# Shaping a minibinder against EF808_07920

The target is the archaeal UPF0212 protein EF808_07920.

Target sequence: MNYLVVLEVPVVLRNVGTRDDAANIAISQVGKKLKRVNLEYVKIDIGASQCPMCSGLFSSAFVVGKMGLVGVYLTMKVFNAENEKHAENIAKSSIGRALKDVPLKTYDIERLKE

Starting binder sequence: QSKKIREFLRILIKEAGLENEEELLRELKEDIKSKSEQAKRVVDSLKSDEEFVAFLKKFFGPFLELQ

Here is the predicted structure of the unmutated complex.
Amino acid sequence: MNYLVVLEVPVVLRNVGTRDDAANIAISQVGKKLKRVNLEYVKIDIGASQCPMCSGLFSSAFVVGKMGLVGVYLTMKVFNAENEKHAENIAKSSIGRALKDVPLKTYDIERLKE
Amino acid sequence: QSKKIREFLRILIKEAGLENEEELLRELKEDIKSKSEQAKRVVDSLKSDEEFVAFLKKFFGPFLELQ
């Protein structure tokens, strides 16, 4: 069975001045790491965080002083998985090898029609 | 629970070159308010720094697990 797995990845940057710069740098850094292990087909998005009080969405990029804090969402299509948990494990293993030492939180898993 | 967010904030103060938590929270409030009118209304509706810190736990969830 095929699955679409979305992982949430925290990226911390130094010496950034704007939210747009932080987002662009985070995407570039993650993209380079994914390319190194042949995962360039993984979609990279700057996430929107749902507001717990109003259910509206906010950008997941913050700038404090000269630091950027960016929530990045990685969407990976996993082929021939036995089940949802297996697909999750494949995605975390593959992306974890590319990003190393970064916590990967499963944001969403969707079974694809074959 | 609240220990993880406070530790993260202390790290942010140091790494961002800020003097104290008051300065950090002020900068975070302004950053979030600049995202949209909706974000501004949410932040302005919070009655205390403790309410704002609780609100931050929702946005910084992934970062609280960093090494």
């Amino acid at each position: 069975m095929n699955y679409l797995v979305v992982l949430e990845v925290p990226v911390v940057l130094r010496n950034v001045g704007t939210r747009d710069d932080a987002a662009n740098i985070a995407i570039s850094q993650v993209g380079k790491k994914l390319k190194r292990v042949n995962l360039e087909y993984v979609k990279i998005d700057i996430g929107a965080s749902q507001c717990p009080m109003c259910s509206g969405l906010f950008s997941s990029a913050f700038v404090v002083g000269k630091m950027g804090l960016v929530g990045v969402y990685l969407t990976m299509k996993v082929f021939n998985a036995e089940n949802e948990k297996h697909a999750e494990n494949i995605a975390k293993s593959s992306i974890g090898r590319a990003l190393k030492d970064v916590p990967l939180k499963t944001y969403d898993i969707e079974r694809l029609k074959e | 629970q609240s220990k993880k967010i406070r530790e993260f904030l202390r790290i942010l103060i140091k790494e961002a070159g800020l003097e104290n938590e008051e300065e950090l929270l002020r900068e975070l409030k302004e950053d979030i308010k600049s995202k949209s009118e909706q974000a501004k209304r949410v932040v302005d509706s919070l009655k205390s720094d403790e309410e704002f810190v609780a609100f931050l736990k929702k946005f910084f969830g992934p970062f609280l697990e960093l090494q």

Every structure and outcome here is computed rather than measured, so take each effect on binding as a plausible guess.

## The binder's fourth helix

In trial 1, we change the binder's P to V at position 62, and this is predicted to be helpful. The proline sits in the fourth helix, against the target's E8 and P10. Valine keeps both contacts and also reaches the target's K105. Proline lacks the backbone NH that a helix uses for hydrogen bonding, so the benefit may come from a steadier helix as well as from packing. This design becomes the template, our running best, on which the next changes are made.

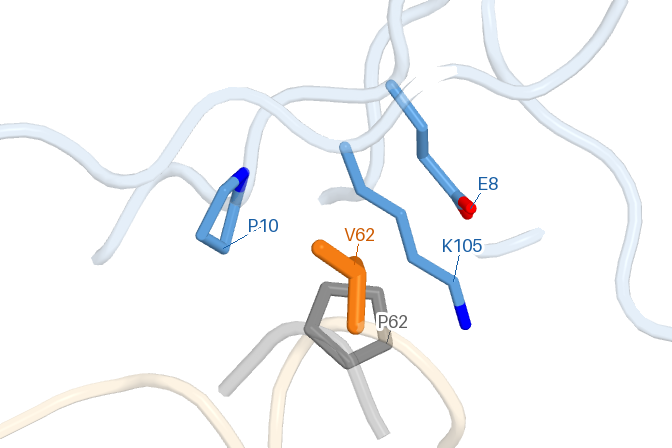
P to V at position 62, with the old side chain in gray, the new one in orange, and the target's E8, P10 and K105 in blue. Here and below, any dashes link polar atoms that lie close in one sampled model; some don't hold up in repeat predictions, and the text doesn't count them.

Trial 2 pairs S to I at position 36 with F to I at position 59. The result is far less likely to bind, by the model. In the template, the binder's S36 lies in a loop and grazes the target's F58, while its F59 rests on the target's S49, Q50, C51, F58 and F62. The variant cannot be placed reliably on the target, so we have no new contacts to tell us which change is responsible.

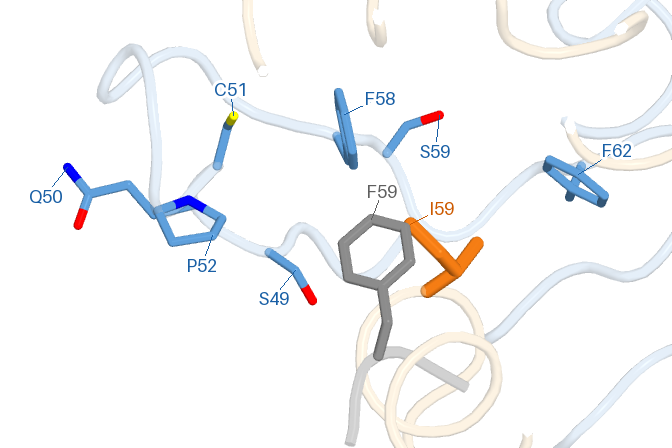
F to I at position 59, among the target's S49, Q50, C51, F58 and F62.

## Around the rim of the interface

Trial 3 makes two changes, E to W at position 27 and Q to A at position 38, and together they are predicted to be harmful. The binder's E27 only skims the target's V64 and G65, and its Q38 lies against the target's C54 and F58. Tryptophan might be awkwardly large here, or alanine might give up useful packing, but the modelled complex is too uncertain to say.

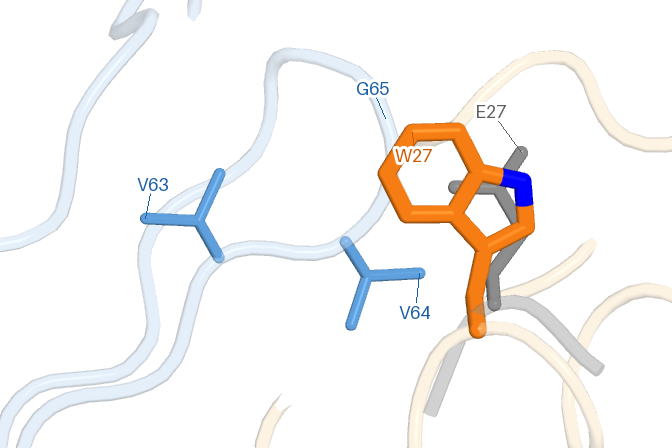
E to W at position 27, beside the target's V63, V64 and G65.

In trial 4, we have E to P at position 15, L to Q at position 18, Q to S at position 38 and F to V at position 55. This set is predicted to be very harmful, and no dependable binding arrangement emerges. In the template, E15 forms a salt bridge with the target's R14, and F55 covers the target's P52 and M53. Proline removes that charge and may distort the first helix, while valine offers much less surface than phenylalanine. Both are reasonable suspects, though the other two changes could contribute.

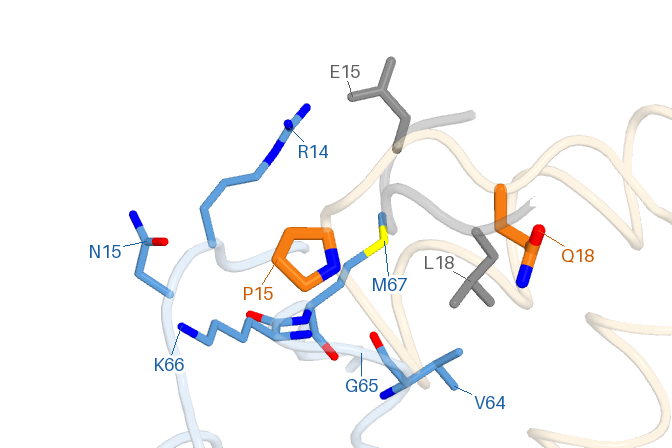
E to P at position 15 and L to Q at position 18, overlaid on the template's pose near the target's R14, V64 and M67.

Trial 5 combines Q to N at position 38 with L to K at position 66. By the model, binding becomes much less likely. The binder's L66 nestles against the target's P10, V12 and P103, a nonpolar patch that would probably suit a charged lysine poorly. Asparagine also shortens the side chain facing the target's C54. We are reasoning from the template alone, because the variant's placement is unresolved.

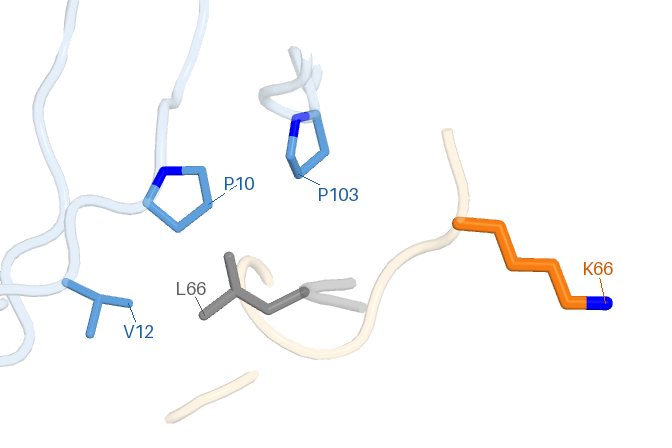
L to K at position 66, overlaid on the template's pose by the target's P10, V12 and P103.

## The target's phenylalanines and nearby P52

Trial 6 is a single change, F to V at position 59, and it is predicted to be very helpful. Valine keeps the backbone hydrogen bond to the target's S49 and still meets the target's F58 and F62, but gives up the ring's packing against S49, Q50 and C51. Meanwhile, the binder's F55 gains contact with the target's F58. One reading is that the smaller side chain lets the helix settle more comfortably, so touching more residues need not mean a better fit. V59 joins the template.

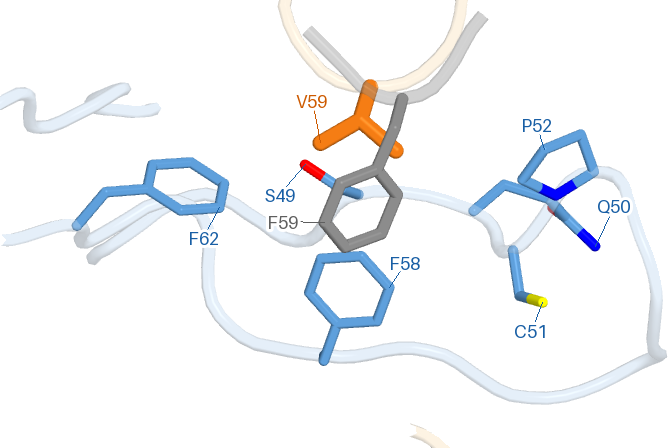
F to V at position 59, with the target's S49, Q50, C51, F58 and F62.

Trial 7 brings L to F at position 24 and V to I at position 59, a pair predicted to be strongly harmful. The binder's L24 only brushes the target's V64, whereas phenylalanine presses on both V64 and M67. Isoleucine has the same partners as valine. Elsewhere, the binder's first helix loses some packing on the target's M67 and L69. Added bulk may be nudging the helices apart, though we cannot assign that to one position.

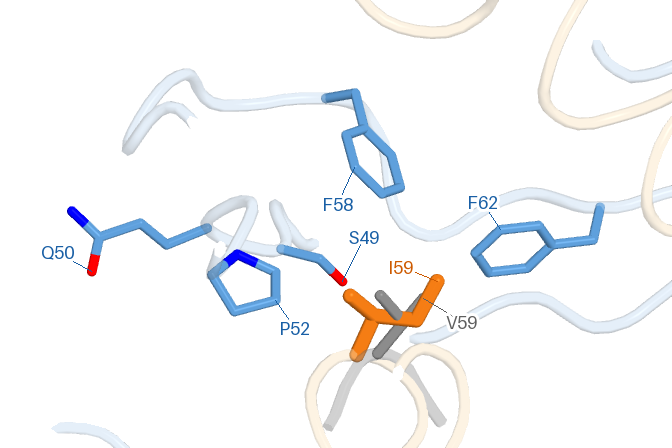
V to I at position 59, facing the target's S49, F58 and F62.

In trial 8, K to Y at position 58 is predicted to be harmless, with no real gain. Lysine and tyrosine both lean on the target's P52, which suggests that a carbon chain serves as well as a ring here. The template keeps its lysine.

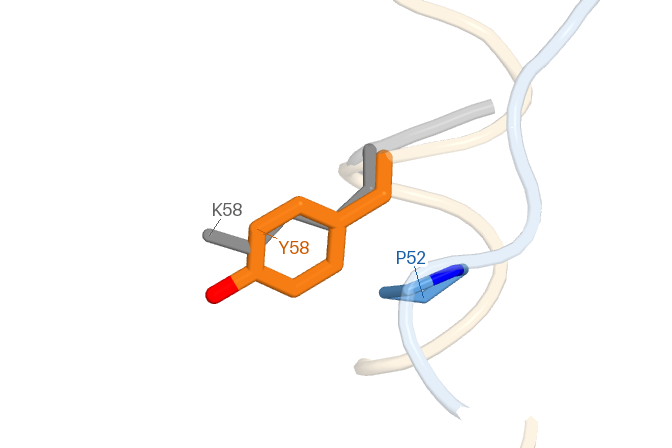
K to Y at position 58, next to the target's P52.

Trial 9 changes L to V at position 24, V to S at position 42, F to W at position 55 and L to Q at position 66. The model finds this design far less likely to bind and gives it no trustworthy position on the target. In the template, V42 touches the target's C51 and M53, F55 touches its P52 and F58, and L66 touches its P10 and P103. Making two of these side chains polar while enlarging the third plausibly disrupts nonpolar packing in several places.

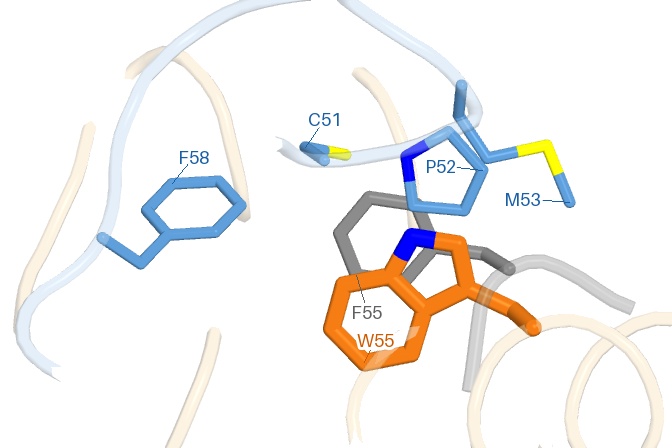
F to W at position 55, near the target's P52, M53 and F58.

## The target's C54 loop and the strands of the site

Trial 10 takes K to S at position 35 and Q to H at position 38, and is predicted to be harmless but no improvement. The binder's K35 hydrogen bonds to the target's S59 and A61 and lies across F58 and F62, yet it also brings a positive charge close to the target's R19. Serine sheds both those interactions and the like-charge pairing. Histidine keeps contact with the target's C54 and adds C51 and G56. Gains and losses may cancel, and the template stands.

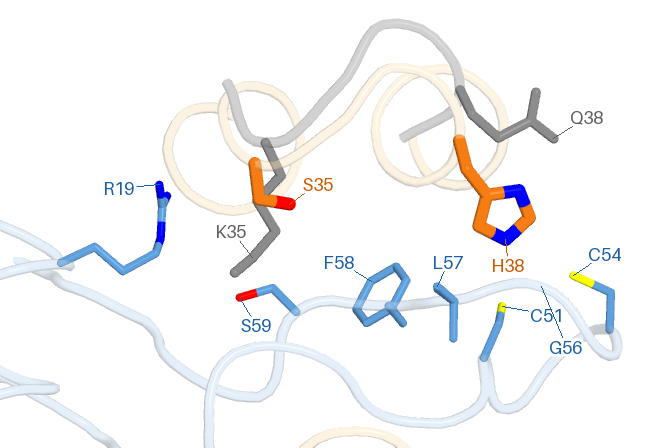
K to S at position 35 and Q to H at position 38, with the target's R19, C54, G56 and S59.

For trial 11, the changes are F to L at position 55 and V to F at position 62. They are predicted to do substantial harm. Leucine stays on the target's P52 but trades F58 for C51 and M53. The new phenylalanine adds the target's V9 and K105 to E8 and P10. Contacts also shift in the binder's first two helices, hinting at a changed seating, but they do not clearly explain so large a drop.

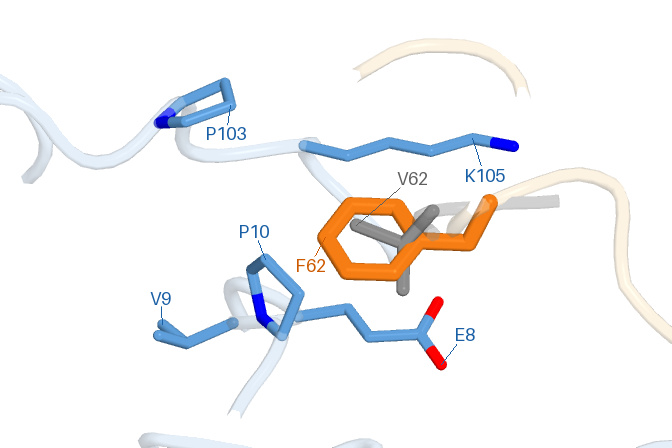
V to F at position 62, against the target's E8, V9, P10 and K105.

Trial 12 tests Q to H at position 38 alone, and the design is about as likely to bind as the template, by the model. Histidine simply takes over glutamine's contact with the target's C54, and the template is unchanged.

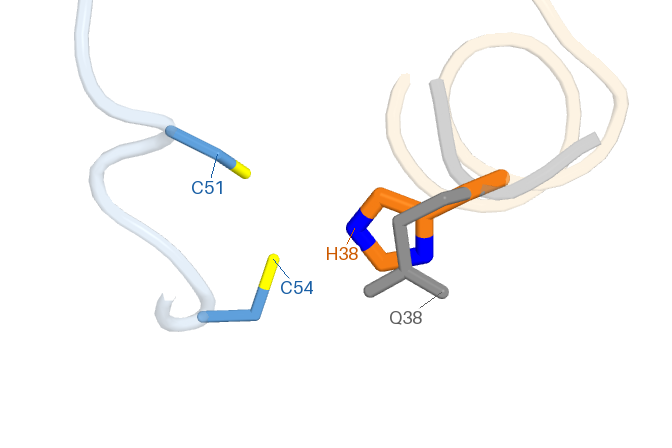
Q to H at position 38, beside the target's C51 and C54.

Trial 13 couples Q to H at position 38 with V to A at position 42. This combination is predicted to be helpful. Alanine lets go of the target's C51 but stays on M53, while histidine now reaches the target's G56 and hydrogen bonds to the backbone of its L57. Since histidine alone makes no difference, alanine tips the balance, by itself or in partnership. Perhaps it lets the third helix draw closer. Both changes enter the template.

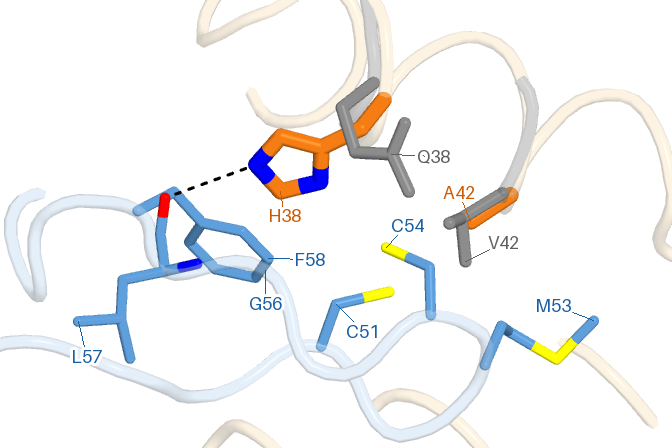
Q to H at position 38 and V to A at position 42, along the target's M53, C54, G56 and L57.

## From the target's F62 across to K105

Trial 14 introduces L to N at position 24, F to L at position 60, F to L at position 63 and E to Y at position 65. The model makes binding far less likely and cannot settle on a complex. In the template, F60 and F63 both lie on the target's F62 and L69, and F63 extends to its P10, V70 and G71. Leucines may be too small to cover this surface. However, the changes at positions 24 and 65, which face the target's V64 and P103 respectively, could also matter.

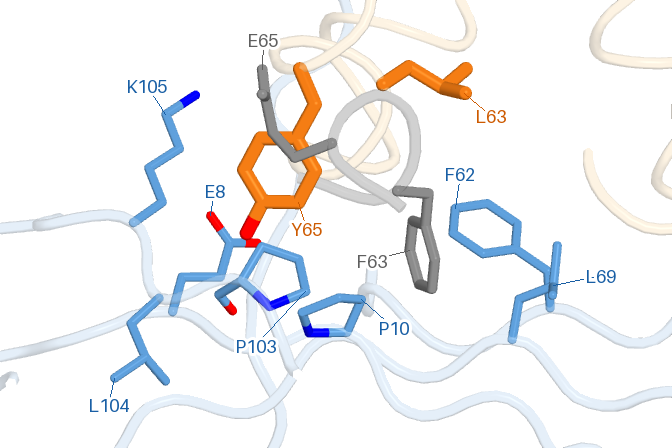
F to L at position 63 and E to Y at position 65, overlaid on the template's pose with the target's P10, F62, L69 and P103.

In trial 15, we make K to S at position 35 and S to A at position 36, giving a design more likely to bind, by the model. Serine loses lysine's hydrogen bonds but still touches the target's F58, which the binder's I32 and H38 now meet too, and which A36 just brushes. Relief of repulsion from the target's R19 and closer packing may both contribute. Because serine brings no net gain in trial 10, its value may depend on its neighbours. We carry both changes forward.

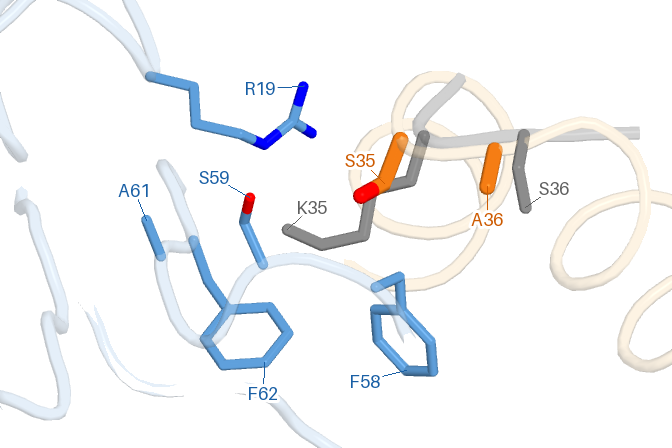
K to S at position 35 and S to A at position 36, near the target's R19, F58 and S59.

Trial 16 changes L to V at position 24, K to D at position 57, G to E at position 61 and E to M at position 65. The set is predicted to be helpful and is kept. Where glycine has no steady contact, the binder's E61 forms a salt bridge with the target's K105. Methionine retains the contact with the target's P103 and adds K105. The binder's V24, like the leucine before it, hardly meets the target, and position 57 has no stable partner either way. The contacts around K105 are the natural explanation, although no change is tested alone.

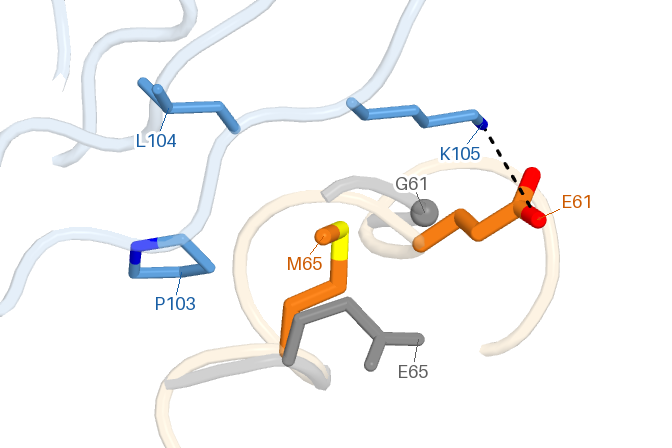
E to M at position 65 and G to E at position 61, with the target's P103, L104 and K105.

## The whole interface

The design from trial 16 is the best overall. By the model, it is far more likely to bind than the starting design, and its interface is predicted with confidence.

Final binder sequence: QSKKIREFLRILIKEAGLENEEEVLRELKEDIKSSAEHAKRAVDSLKSDEEFVAFLDKVFEVFLMLQ

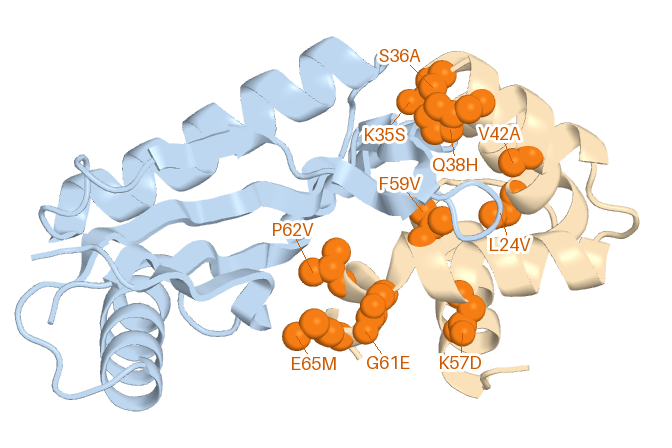
The final complex, with the target in pale blue, the binder in pale orange, and side chains that differ from the start as orange spheres.

So what does this target want? The predictions favor broad nonpolar coverage of its F58, F62, L69 and P10, supplied by the binder's I32, V59, F60, V62, F63 and L66. On the flanks, the binder's F55 covers the target's P52 and M53, and its F8, L12 and L28 cover the patch formed by V64, M67 and L69. The clearest evidence, from single changes, is for valine at positions 59 and 62.

Near the target's C54 and F58, the predictions favor small side chains at binder positions 35, 36 and 42, together with histidine at 38. Acidic residues meet the target's positive charges: the binder's E15 pairs with R14, D31 with R19, and E61 with K105, though none of these bridges is tested in isolation.

The cautions come from grouped changes, so they are less certain. The predictions lean against proline in the first helix, polar residues at position 66, replacing the phenylalanines at 55, 60 and 63, and extra bulk at 24, 27, 59 or 62. They favor keeping the nonpolar surface covered, with side chains compact enough to let the helices lie close.